# Reading the interface between a minibinder and DrrA

The target is DrrA from Pseudomonadota, the ATP-binding protein of a daunorubicin/doxorubicin resistance transporter. Its binding site consists of largely hydrophobic β-strands bordered by helices and loops. The 67-residue binder lays two helices over this surface and pairs its single strand with target strands on both sides.

Target sequence: MTLSGGMKRRIMIAKALSHEPRILFLDEPTAGVDVELRKDMWEVVAKLRESGVTVILTTHYIEEAEEIADRIGVINKGELLLIEGKNELMQRMGSKNLTIELQSPATEIPSSLSHYNLTLSDDGLQLYYQYDVRAQKTGIVDLLSELRKASFRLRDLQTSQSSLEEIFVNLVRD

Starting binder: MTEEELREVIARAIREYLEEGRVVDTDEEAEELARRIARAIREYRRERGLSDEDDPPAFILIVLPRR

Structure prediction before any mutation:
Amino acid sequence: MTLSGGMKRRIMIAKALSHEPRILFLDEPTAGVDVELRKDMWEVVAKLRESGVTVILTTHYIEEAEEIADRIGVINKGELLLIEGKNELMQRMGSKNLTIELQSPATEIPSSLSHYNLTLSDDGLQLYYQYDVRAQKTGIVDLLSELRKASFRLRDLQTSQSSLEEIFVNLVRD
Amino acid sequence: MTEEELREVIARAIREYLEEGRVVDTDEEAEELARRIARAIREYRRERGLSDEDDPPAFILIVLPRR
């Protein structure tokens, strides 16, 4: 009888559990499967967690695994670069970006603001400020004060935080 | 290193860990297993003279059991 790829994986997981394992290793369990089968595999992993099984897996699809992982290890060029709790990694290695929307376009960043990590959008209507969330002072209040002194009129503010994928890209480039 | 070689190296490291009577119930135990896996990969590559420039990066995800 011919079995589908997702069915074969479910059978292999069940057979591993019949030997009463406390650890199950899955090597890229979603490689080469479509989106629907990947969702099924993540559901199986979640159920194994609930049943008391530790699951260790490898993947190149960090975005899909970000929600379920408790600890993340990064291997590059045959070396373990780190292994940490997911939330601690994102808090330690992440950065925040403040997008400052202006009421009217700016043509350049004044020299009085050159010490801030600022980038001006192509249309001049947005300023991007990158800051370290761990810093005691993020510099946001001072930056906004300086912008007002330079006669910038703000329209809106938005913040965003780095994803695990962004953190990973920066780690392997070193 | 081929995908099959990597899988075999990792599987052997896990089997050795379990044969020592160890478990993975705490963060420290999960970290220890991950370090053993990384060491096994590194030693495998060294023994075969493999270049590390050719391998893509990989993530090891550890999903701890719920209480």

All structures and effects described here are computed, and none rests on a binding measurement. Each candidate is compared with the parent, the best design up to that point. Residues belong to the binder unless marked as the target's.

## I41H, L61M and V63L

In the second helix, I41 grazes target I75 and G78. On the strand, L61 and V63 face a hydrophobic patch that includes target V55, L57, I68 and A69. With all three changed, predicted affinity is about the same, and the parent stays.

M61 and L63 keep their backbone hydrogen bonds while trading some neighbors, and H41 remains peripheral. The patch seems to accept similar nonpolar side chains.

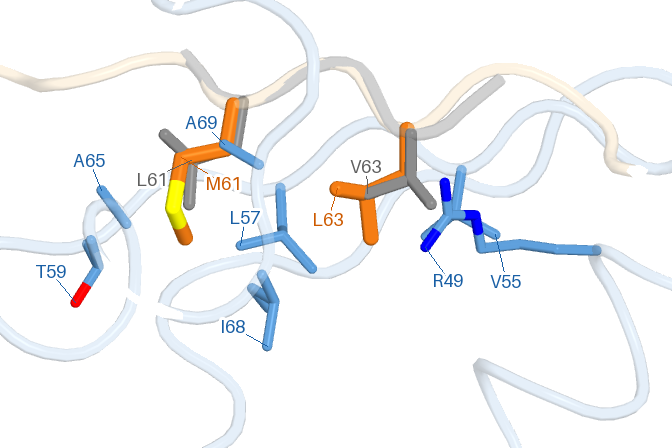
L61M and V63L near target V55, L57 and A69, with old side chains gray, new ones orange and target residues blue. These views use one predicted model apiece and draw its polar contacts as dashes; some don't hold up in repeat predictions, and the text doesn't count them.

## V24F

V24, in the loop between the helices, touches target I23 and T54 and hydrogen-bonds to the latter through its backbone. Phenylalanine here is predicted to destabilize the complex.

The candidate cannot be placed reliably on the target, so its contacts are unknown. The ring may be too bulky for the space.

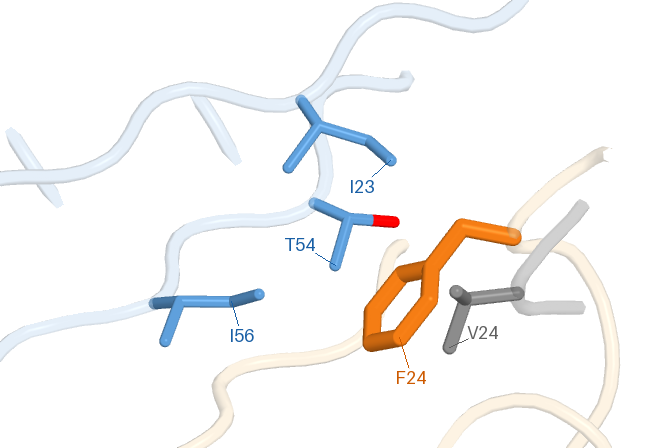
V24F beside target I23, T54 and I56.

## E3N, I10V and I14F

In the first helix, E3 sits near the like charge of target E28, while I10 and I14 rest against target F25. The predicted effect is neutral, and the changes are not kept.

N3 removes the like-charge pairing, V10 still meets target F25, and F14 also reaches target I23. Losses elsewhere, including the salt bridge from R42 to target E79, may offset these gains.

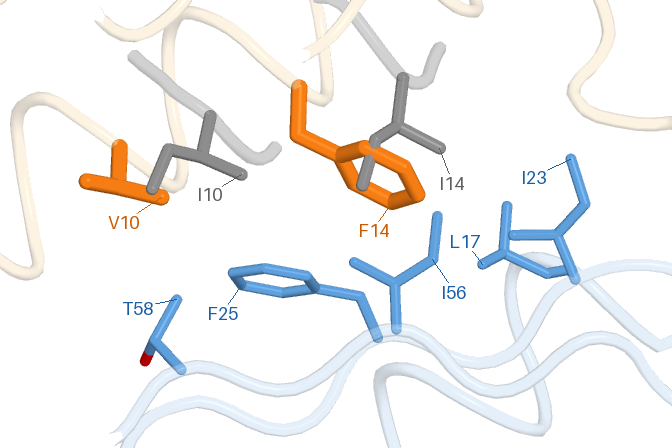
I14F and I10V around target I23, F25 and I56.

## L18Q

L18, near the end of the first helix, leans on target I23. Glutamine is predicted to boost binding greatly, and this candidate becomes the parent.

Q18 keeps that contact and adds a hydrogen bond to the backbone of target I23. Its amide may suit a spot where backbone groups need polar partners, although contacts elsewhere also rearrange.

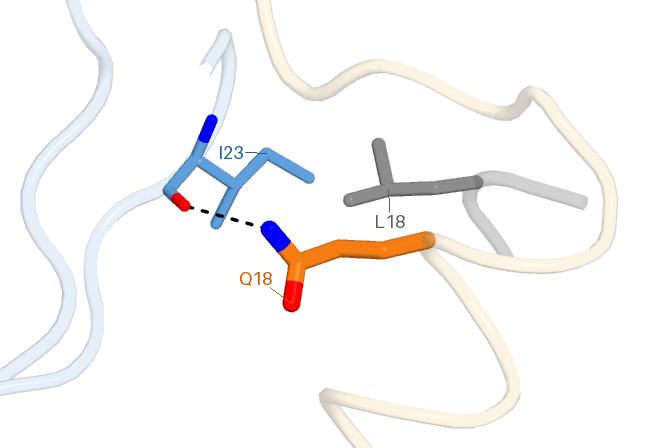
L18Q next to target I23.

## R35V, P57W and A58M

R35 in the second helix touches target L80, P57 just before the strand touches target F168, and A58 pairs with target I75. The modelled interface improves, and all three changes carry forward.

W57 lies against target N76 and V172, with a backbone hydrogen bond to target H60. M58 adds contact with target T58, while V35 only brushes target L80. Greater burial at the strand's entrance is a plausible reason, but no single change can take the credit.

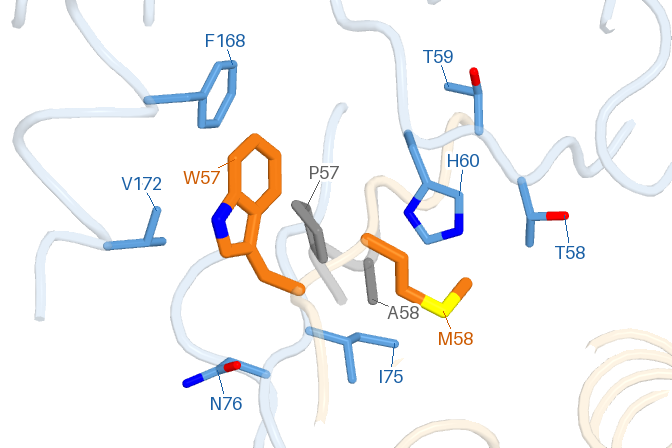
A58M and P57W among target T58, H60, I75, N76 and V172.

## Q18L

In this parent, Q18 touches target I23 without the earlier hydrogen bond. Predicted affinity is lower with leucine restored, so glutamine stays.

L18 contacts target A16 and I23, but Y17 loses target I23 and I14 loses target I56. Both comparisons favor glutamine over leucine, though that hydrogen bond cannot be the whole explanation.

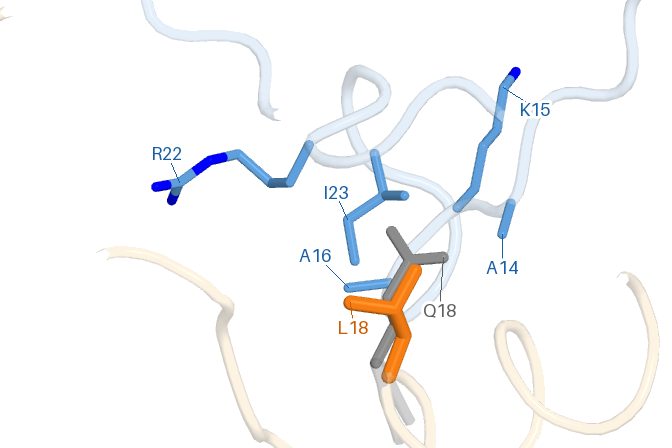
Q18L near target A16, R22 and I23.

## M58F, F59I and L61S

Along the strand, M58 touches target T58 and I75, F59 reaches target I62, V74 and F168, and L61 sits in the hydrophobic patch. Predicted binding is essentially unchanged, and the parent is retained.

F58 gains target H60, I59 loses target H60 and V74, and S61 keeps only target L57. All three preserve their backbone pairing, which may explain why the lost side-chain contacts are tolerated.

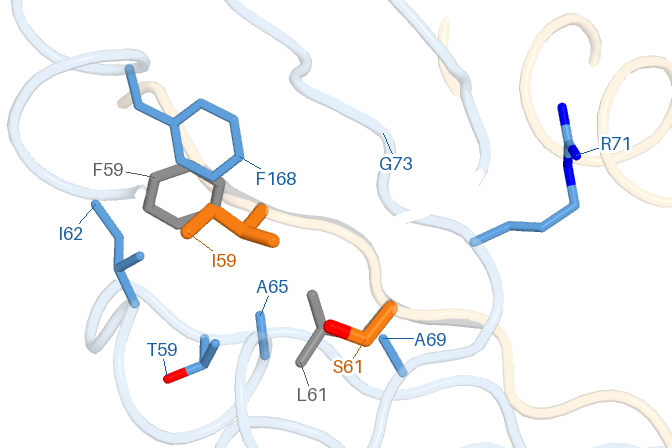
F59I and L61S with target T59, I62, A65, A69 and F168.

## D27L, D55E and L64V

D27 in the second helix forms a salt bridge with target R71. Loop residue D55 hydrogen-bonds to target K77, and the L64 backbone to target R49 and D70. The predicted effect is strongly negative.

L27 touches target R71 without pairing its charge, V64 keeps only the bond to target D70, and E55 adds one to target G78. The missing salt bridge is a likely contributor, though it is not tested alone.

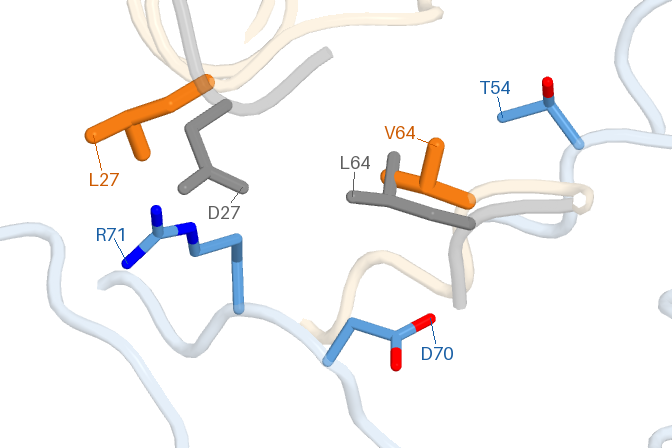
L64V and D27L near target D70 and R71.

## Q18E, E31L and V63D

Q18 touches target I23, E31 in the second helix touches target I83, and V63 nestles among target V45, R49, V55 and I68. Together the changes are predicted to diminish binding sharply.

No trustworthy binding geometry emerges. V63D is the chief suspect on chemical grounds, since a carboxylate pays heavily for leaving water for mostly nonpolar surroundings.

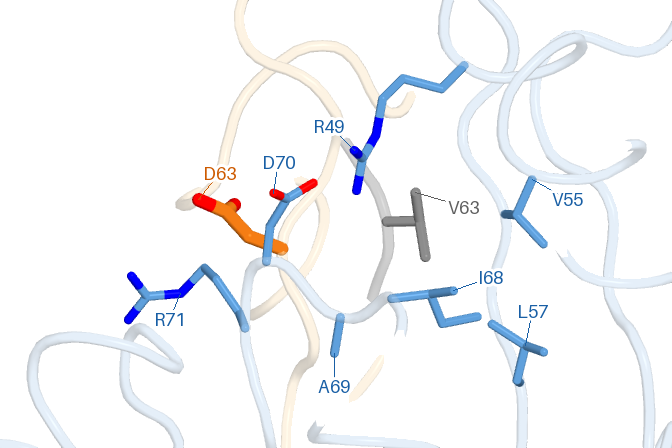
V63D, laid onto the parent's pose, near target R49, V55, L57 and I68.

## A38L, W57L and V63M

A38 in the second helix fits against target I75 and L80, W57 covers target N76 and V172, and V63 occupies the pocket by target V45. The modelled interface deteriorates badly.

L38 loses target I75, L57 loses target V172, and M63 exchanges target V45 for target L57. Every replacement is hydrophobic, so poor shape matching is the likely problem.

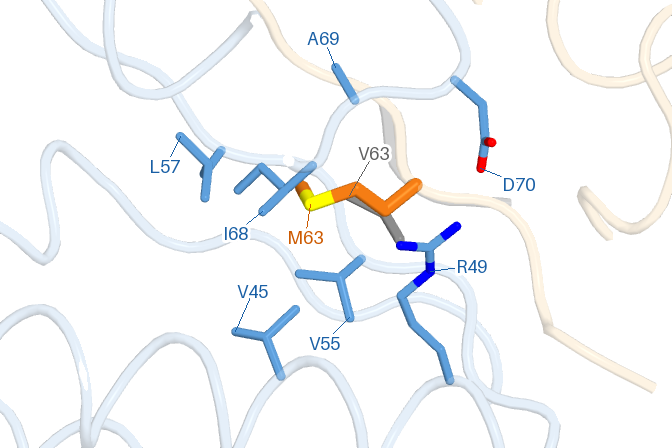
V63M among target V45, V55, L57 and I68.

## D25A

Loop residue D25 makes a salt bridge with target R22. Alanine leaves predicted affinity about level, and the change is not adopted.

A25 has no lasting contact with the target. This ion pair apparently contributes little, perhaps because water competes well for both charges.

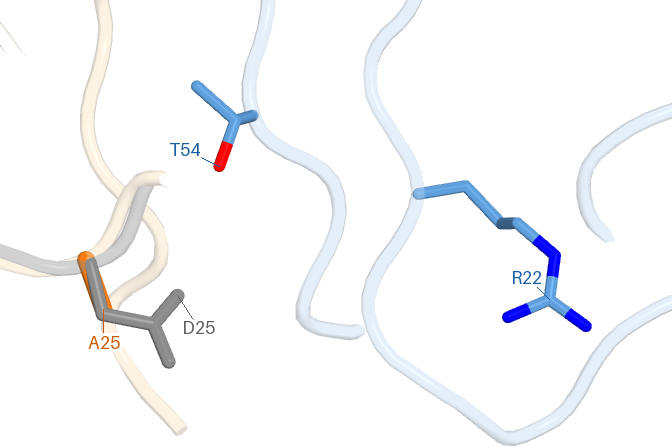
D25A beside target R22 and T54.

## A13M, W57D and M58I

A13 in the first helix has no regular partner, W57 meets target N76 and V172, and M58 meets target T58 and I75. This combination is predicted to destabilize the complex severely.

M13 stays out of the interface and I58 keeps the same neighbors. D57 hydrogen-bonds to target N76 and touches target F168, but loses target V172. Replacing a large ring with a charge beside nonpolar residues may be the main cost.

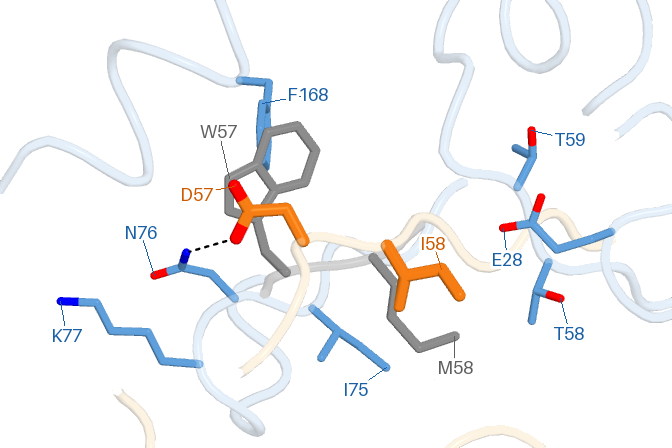
M58I and W57D near target T58, I75, N76 and F168.

## Q18F, L64I and P65V

Q18 contacts target I23. At the strand's far end, L64 bonds to target R49 and D70, and P65 rests on target G52 and T54. Predicted affinity is much lower.

The binder shifts: I64 pairs with target V55, V65 makes only glancing contacts, and F18 spreads over target L17, I23 and I56 as I14 loses the latter two. A crowding ring or the loss of proline's rigidity could be responsible.

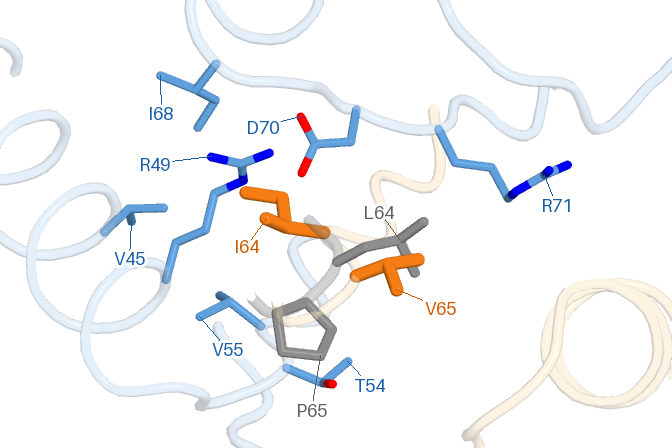
L64I and P65V with target R49, T54, V55 and D70.

## I10Y, I14V and D27Q

I10 touches target F25, I14 spans target I23, F25 and I56, and D27 pairs with target R71. These changes are predicted to diminish binding substantially.

Y10 only skims the surface, V14 retains just target F25, and Q27 replaces the salt bridge with a hydrogen bond. Looser helix packing and the lost charge may both matter.

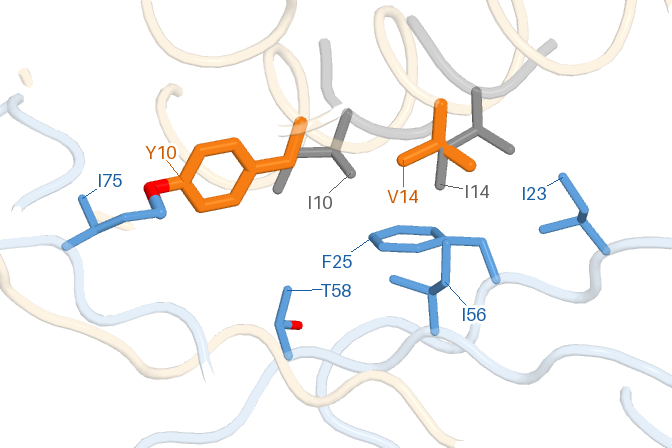
I10Y and I14V facing target I23, F25 and I56.

## Q18E, M58A and I60L

Q18 touches target I23, M58 pairs with target I75, and I60 pairs with target G73 while contacting target I56 and I75. The changes are predicted to stabilize the complex, and the candidate becomes the parent.

E18 hydrogen-bonds to the backbone of target R22 and I23. The strand also slips by one residue: F59 now pairs with target I75, L60 takes F59's former place by target T59, I62 and F168, and A58 moves to target N76 and V172. A run of hydrophobic residues probably permits this slip, since each can occupy a neighbor's site. The gain cannot be assigned to one change, but it suggests that Q18E alone did not cause the earlier loss alongside E31L and V63D.

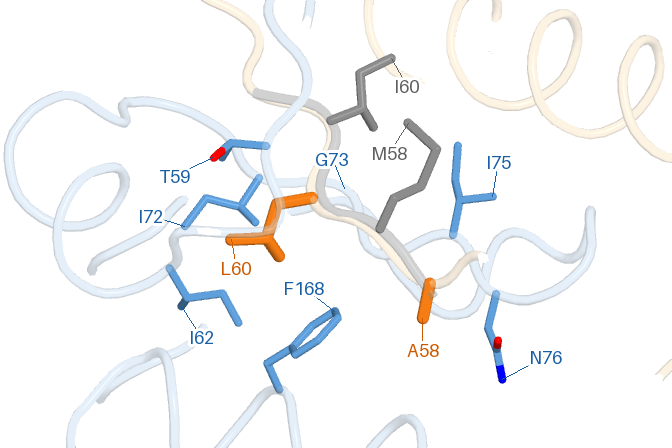
I60L and M58A among target T59, I62, I75, N76 and F168.

## What the predictions favor

The last candidate is the best overall, with far higher predicted affinity than the start and a confidently modelled interface. It carries L18E, R35V, P57W and I60L, with position 58 back at alanine.

Final binder: MTEEELREVIARAIREYEEEGRVVDTDEEAEELAVRIARAIREYRRERGLSDEDDPWAFLLIVLPRR

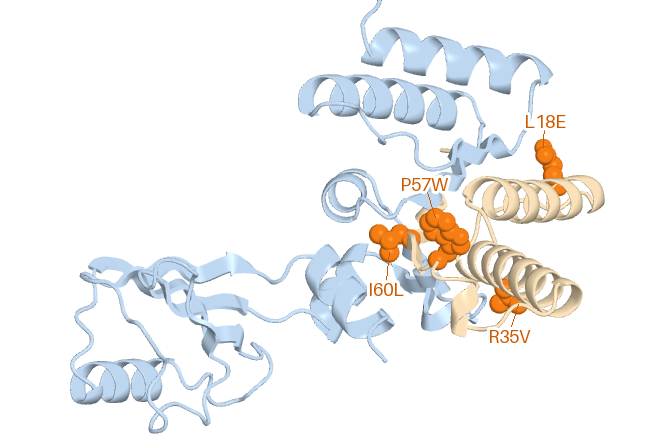
The final complex, with the target pale blue, the binder pale orange and side chains that differ from the start as orange spheres.

The predictions favor a hydrophobic strand with backbone pairing along both edges. Here F59, L61 and V63 pair with target I75, G73 and R71, while L60, I62 and L64 pair with target T59, L57 and V55. Because the strand can slip, its preferences are best tied to target sites: the pocket by target V55 and I68 holds a branched aliphatic side chain in every parent.

On the helices, the favored pattern is nonpolar residues at 10 and 14 over target F25, glutamine or glutamate at 18 beside the backbone of target I23, and probably an acid at 27 facing target R71. Tryptophan at 57 accompanies the better designs, whereas the charge at 25 appears dispensable.

Single changes argue against phenylalanine at 24 and leucine at 18. Combined changes suggest, less firmly, avoiding a neutral residue at 27, disturbance of L64 and P65, and carboxylates in the nonpolar sites by target V55 or F168.